Student: What is the target?

Tutor: It is a DUF501 domain-containing protein from a Spirochaetota bacterium, possibly just one domain of it.

Student: Here is its sequence: MYTLTQRDEQVLRWQLKGTTDAVAGIFEKCDYGFPQIVLLSPKAGSMVDYQSLSNILWLTCPYLNDEIHELENKGYIAKIETFINTDEVLKREMLKAHSHFYFFRKSVYEKYIHKEIEDEYLHVMKRGIGGLQEPVHLKCLHLHYAHYRICESNIAGRIVYHLLQQKVNCDDAICRVSLQK

And here is the starting design, a 65-residue minibinder: MRRSSSSFADFLELFYYVIRIKYRASGSSFFDAIESSVALLAILFDEADISEFEEFVRRFRRRRR

Here is the predicted structure of the unmutated complex.
Amino acid sequence: MYTLTQRDEQVLRWQLKGTTDAVAGIFEKCDYGFPQIVLLSPKAGSMVDYQSLSNILWLTCPYLNDEIHELENKGYIAKIETFINTDEVLKREMLKAHSHFYFFRKSVYEKYIHKEIEDEYLHVMKRGIGGLQEPVHLKCLHLHYAHYRICESNIAGRIVYHLLQQKVNCDDAICRVSLQK
Amino acid sequence: MRRSSSSFADFLELFYYVIRIKYRASGSSFFDAIESSVALLAILFDEADISEFEEFVRRFRRRRR
């Protein structure tokens, strides 16, 4: 995971159309060196940021966001749900992805909040990827793709990667505009 | 273009991944894993794309002993 540089913060402000205060680090950069997948901090001053804890990963690349949104518009959430839910072996593999996501969020909470997770947030940690515990339902392909890049058991994100024909970089360094003076 | 001569190749890794995890499932033969994987891929892809996978599987079966 990359630590944020001043350049990274400048790009992220543009990508997020706002503050980078919720960004704890960068998991992936594109071939042009711009952030694609970031870790959200569950800490907001002295409080817990529930939204950041719920998502924990965020896809910041405008190219990937647009392409994956197009897959959603073409009905691929339902198609991928059916694909996974039709087969018990695929469902079990997706359950490994949900288990990884649970422990991943728990470890991030403990790292940034500096204590064991409290009961009031335990219900968030029991929910699966995108806030769904039951593996038969998908909410957002962006989060599944982001999780797939750190967990190979995420079949939903793996399917997204292949539906993109493994093209995960834009052609023209879109984010470079954020660095213009 | 959305259509390219490499569309089958783009999905080949997904196809082998699905076969591998199904083959490791108890009671599955390698060829049963292949056949059920083709059927599952029909959920994701248009008829033309599936025809490429089916032809690949047919050639693969002919070459086995």

Where do they meet?

Tutor: Two binder helices lie against a mostly helical site spanning target residues K79 to E93 and R158 to Q165. All structures and outcomes here are computed, with no experimental confirmation. Each mutant is made from, and compared with, the best design so far, the incumbent.

Student: What does D10S do in the binder's first helix?

Tutor: It is predicted to be advantageous and is carried forward. Aspartate touches the target's Q165 and makes a backbone hydrogen bond to H162. Serine keeps both and adds hydrogen bonds to H162 and Q166, although the binder's E13 stops packing against H162. A small hydroxyl group seems to suit this polar patch.

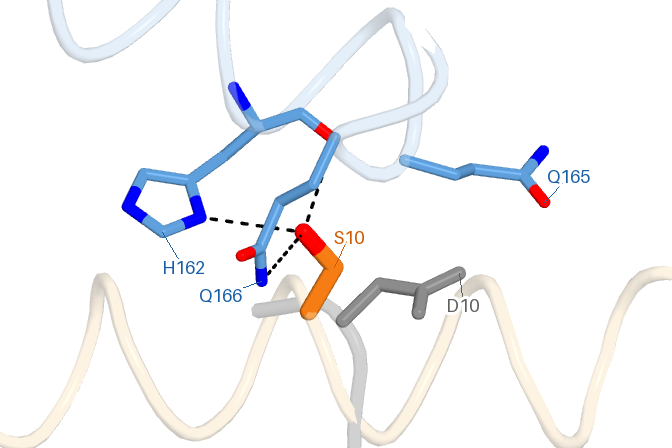
D10S beside the target's H162, Q165 and Q166, with the old side chain gray, the new one orange and target residues blue. The close-ups each come from a single predicted structure, whose polar contacts are dashed; the text counts only contacts that most of the models share.

Student: And S36R, in the second helix?

Tutor: That is predicted to be damaging. Neither serine nor arginine touches the target consistently, so the contacts offer no explanation.

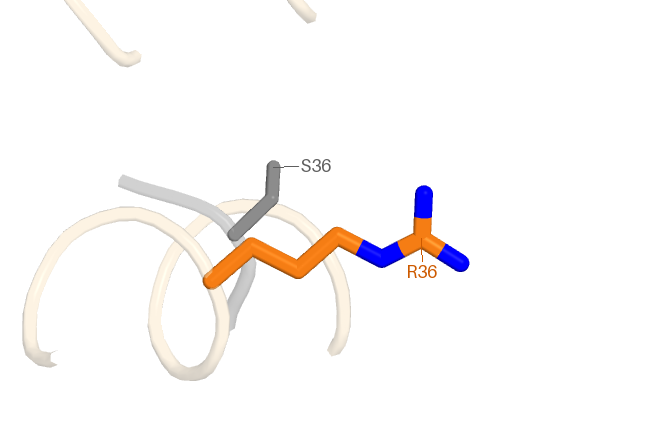
S36R, with no target residue near enough to draw.

Student: What about L14P?

Tutor: The prediction is severe damage. Leucine rests against the target's R158, I159 and H162, whereas the mutant cannot be placed reliably. Proline probably both removes that packing and distorts the first helix.

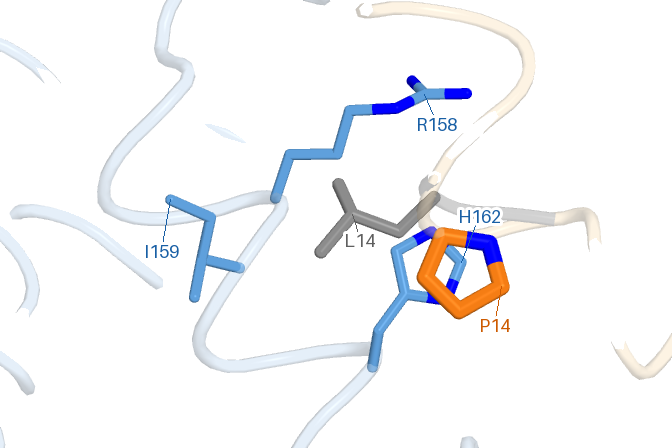
L14P with the target's R158, I159 and H162.

Student: How does E13D fare?

Tutor: It is predicted to be damaging, although both acids hydrogen-bond to the target's Q166. The contacts leave this unexplained; aspartate's shorter reach or lower helix propensity may matter.

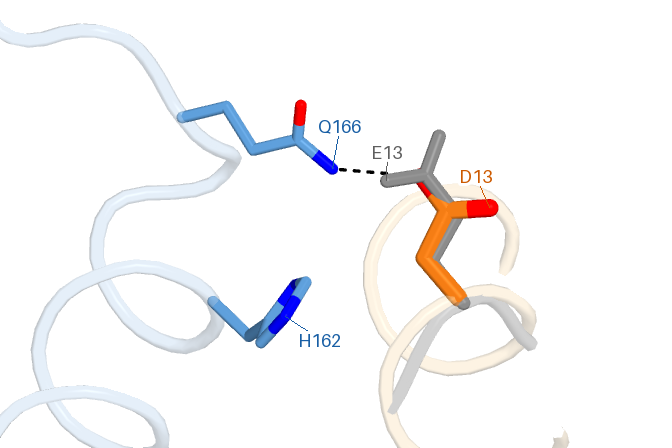
E13D near the target's H162 and Q166.

Student: What happens with L40V?

Tutor: This substitution is predicted to be damaging. In the second helix, leucine covers the target's F83, T86 and D87. Valine loses T86, suggesting that it is too short to fill the space.

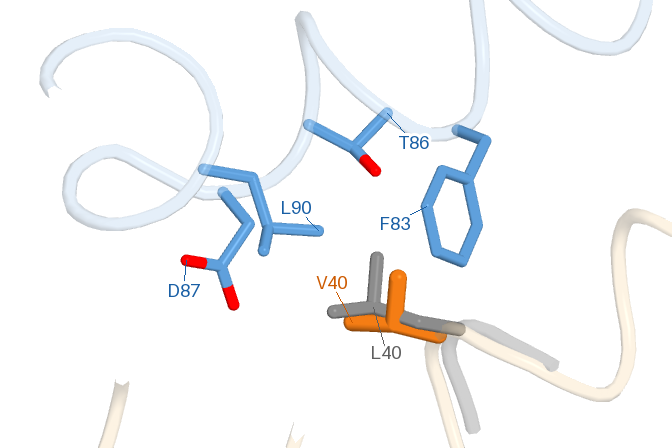
L40V with the target's F83, T86, D87 and L90.

Student: Suppose E13D, L14F and S36R come together.

Tutor: The combination is predicted to be damaging. It has no dependable pose, so E13's hydrogen bond and L14's packing have no counterparts to inspect. E13D and S36R each do harm alone, so we cannot judge phenylalanine separately.

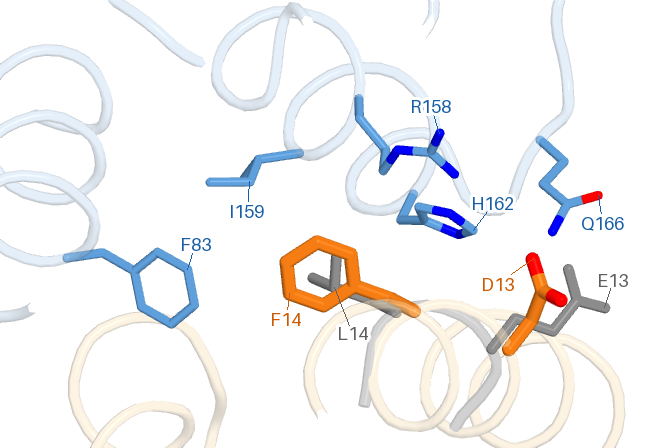
L14F and E13D with the target's F83, R158, I159, H162 and Q166.

Student: And S7Y, Y17Q and A25G, all in the first helix?

Tutor: Together they are predicted to be damaging. Y7 adds a backbone hydrogen bond to the target's Q165, position 17 trades packing on R158 for a hydrogen bond, and position 25 trades V89 for a backbone hydrogen bond to R92. The binder's V18 and K22 gain packing, but its L14 loses R158 and I159, and its I21 loses L90. Lost packing may outweigh the new bonds, though no single substitution can be blamed.

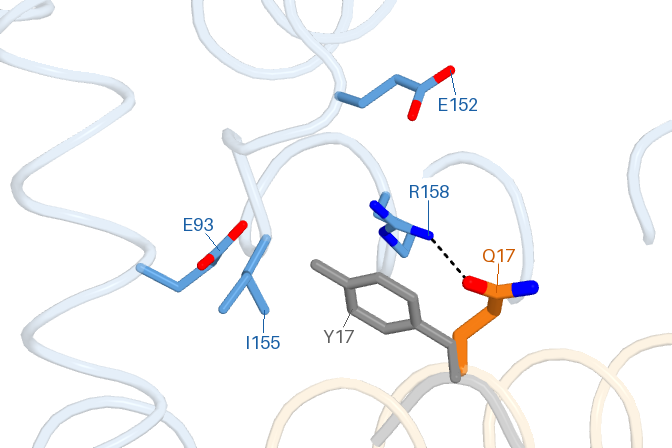
Y17Q among the target's E93, E152, I155 and R158.

Student: What does L40E do?

Tutor: It is predicted to be damaging. Glutamate keeps leucine's contacts with the target's F83 and D87 but, like valine, loses T86. It also brings a negative charge close to D87, which probably repels it.

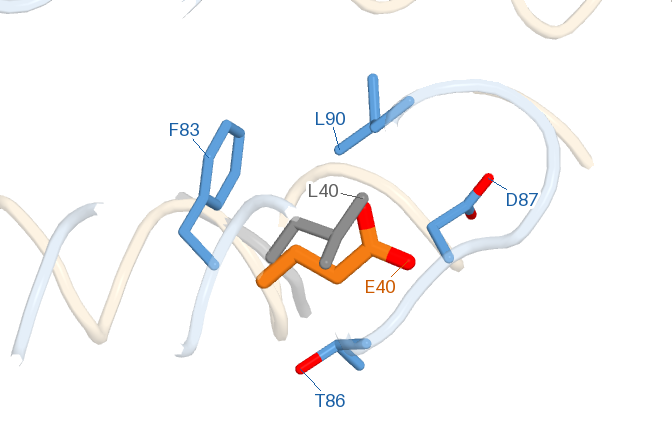
L40E with the target's F83, T86, D87 and L90.

Student: How about R3Y, in the binder's opening loop?

Tutor: The change is predicted to be tolerated, with no real gain, so the incumbent stays. Either residue only grazes the target's Q165.

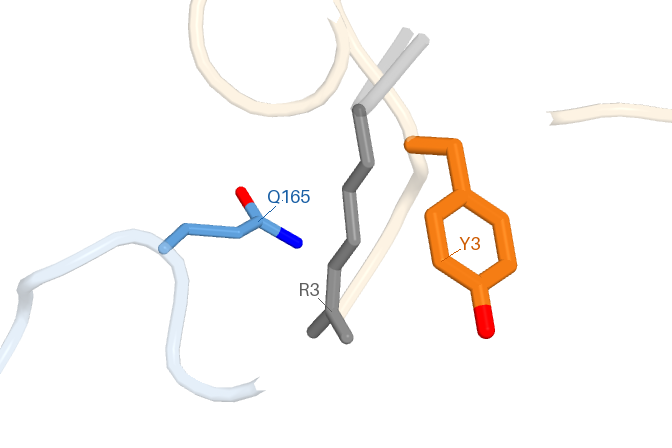
R3Y near the target's Q165.

Student: What about K22E, L40N and L44Q together?

Tutor: They are predicted to be highly damaging, and the pose becomes uncertain. In the incumbent, K22 forms a salt bridge with the target's D87, L40 covers F83, and L44 lies against K79, I80, F83 and I159. Reversing the charge and making both leucines polar plausibly undermines this largely nonpolar interface, but their shares cannot be separated.

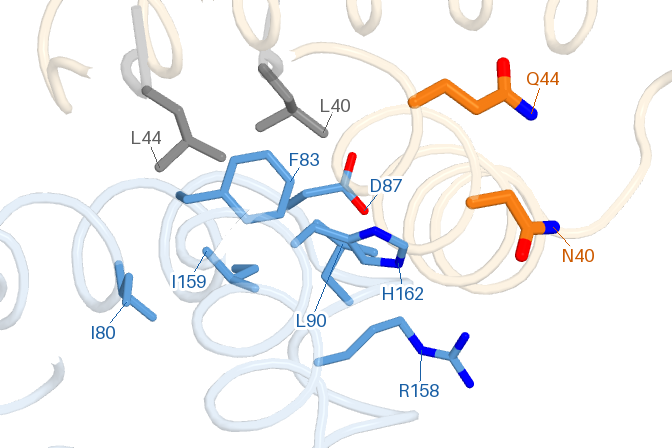
L44Q and L40N overlaid on the incumbent's pose, with target residues including I80, F83, D87 and I159.

Student: And K22I, S36R and L41M?

Tutor: This mutant is predicted to be strongly advantageous and becomes the incumbent. Isoleucine gives up lysine's salt bridge but packs against the target's D87 and V89, while R36 now pairs with D87. Methionine touches F83, as leucine does. The binder's V18 also gains F83, and its I43 gains K79. Since S36R alone is damaging, removing K22 may free D87 for arginine, but no mutant isolates that effect.

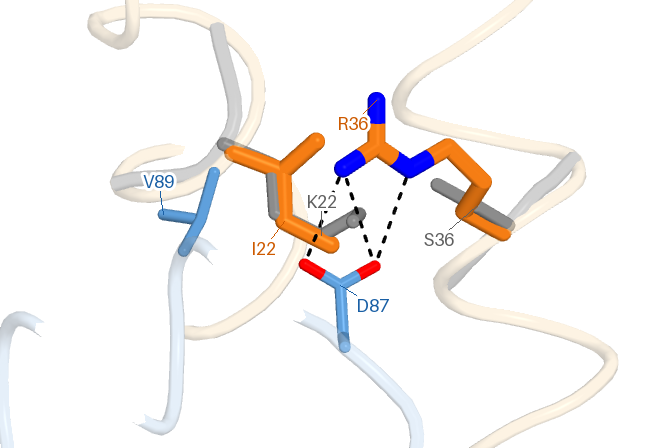
K22I and S36R with the target's D87 and V89.

Student: What does S10L do?

Tutor: It is predicted to be very damaging. Leucine touches the target's Q165 and Q166 but loses serine's hydrogen bonds to H162 and Q166. The binder's S7 also loses Q165, and its L14 loses R158. As with D10S, a small hydrogen-bonding residue appears to fit best.

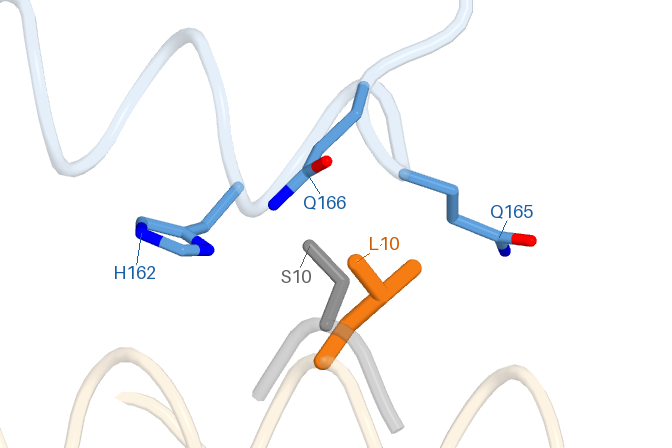
S10L beside the target's H162, Q165 and Q166.

Student: What of I22T, L40M and F45L?

Tutor: Heavy damage is predicted for the set. Threonine keeps the target's V89 but loses D87, and methionine keeps F83, D87 and L90 but loses T86. Position 45, in a loop, no longer brushes K79, and the binder's L14 loses R158. Losing T86 echoes L40V and L40E, though any of these substitutions could contribute.

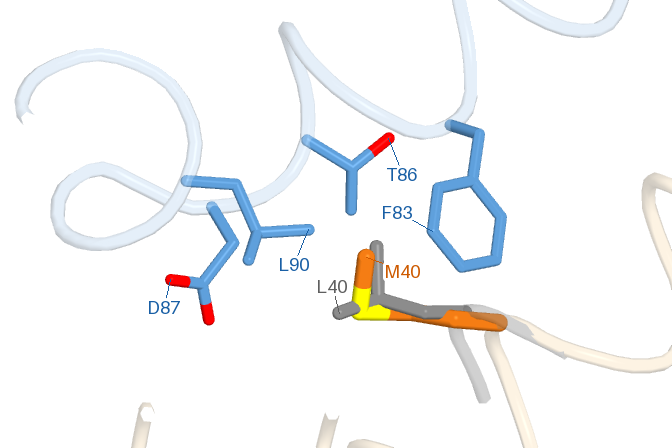
L40M with the target's F83, T86, D87 and L90.

Student: How does S7N fare?

Tutor: It is predicted to be tolerated, leaving the incumbent unchanged. Asparagine sits against the target's Q165 much as serine does.

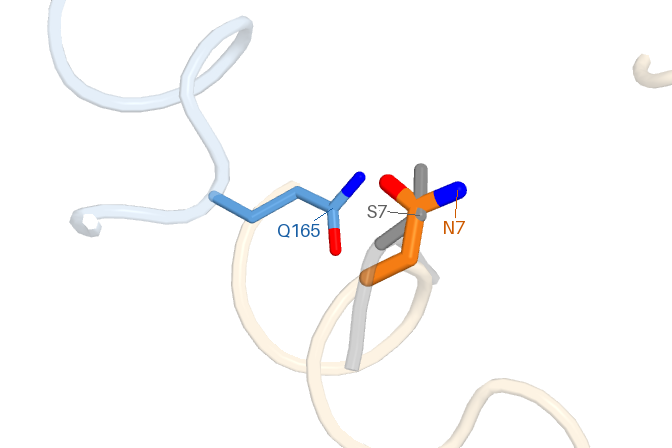
S7N beside the target's Q165.

Student: And F11M?

Tutor: That is predicted to be advantageous and is kept. Phenylalanine, in the first helix, makes no consistent target contact, while methionine packs against the target's H162 and L163. Its flexible chain may settle where a rigid ring cannot.

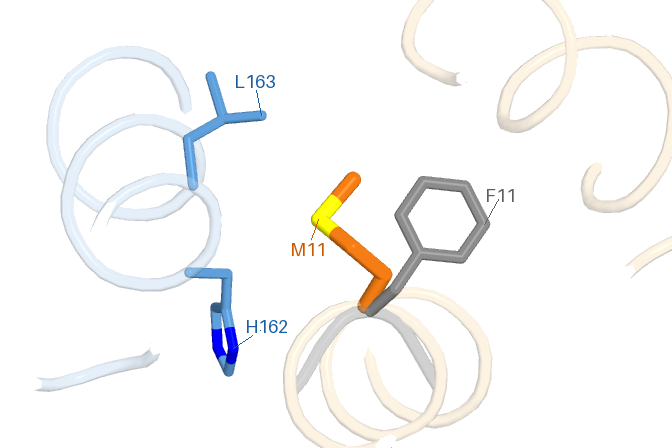
F11M with the target's H162 and L163.

Student: Which design is best overall?

Tutor: The one carrying D10S, F11M, K22I, S36R and L41M. It is predicted to be far better than the start, with a confidently modelled interface.

Its sequence is: MRRSSSSFASMLELFYYVIRIIYRASGSSFFDAIERSVALMAILFDEADISEFEEFVRRFRRRRR

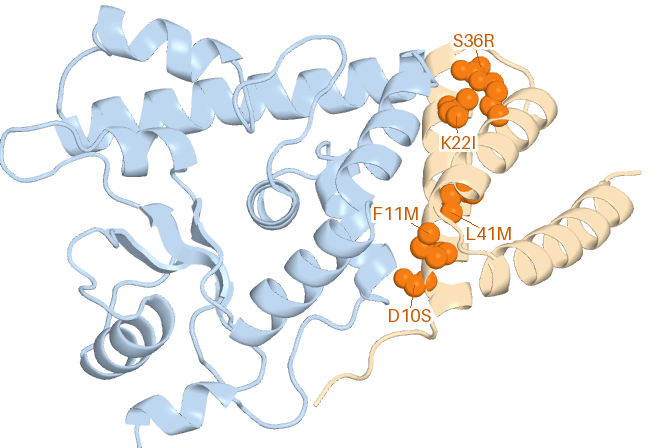
The final complex, with the target pale blue, the binder pale orange and side chains that differ from the start as orange spheres.

Student: So what does this target want from a binder?

Tutor: The predictions favor nonpolar packing with polar contacts at its edges. The binder's V18, L40, M41 and L44 gather around the target's F83, and leucine is the best residue tried at 40, where it also reaches T86. The binder's L14 and M11 cover the target's I159, H162 and L163, and its Y17 lies against R158.

At the edges, they favor a small hydrogen-bonding serine at binder position 10, facing the target's H162 and Q166, and glutamate over aspartate at 13. Near the target's D87, they favor R36 when accompanied by I22 and M41. Binder positions 3 and 7 accept the single substitutions tried.

They argue against proline at 14, a bulky nonpolar residue at 10, and a shorter or acidic side chain at 40. Trading packing for polar contacts also looks costly, though that evidence comes from combined substitutions.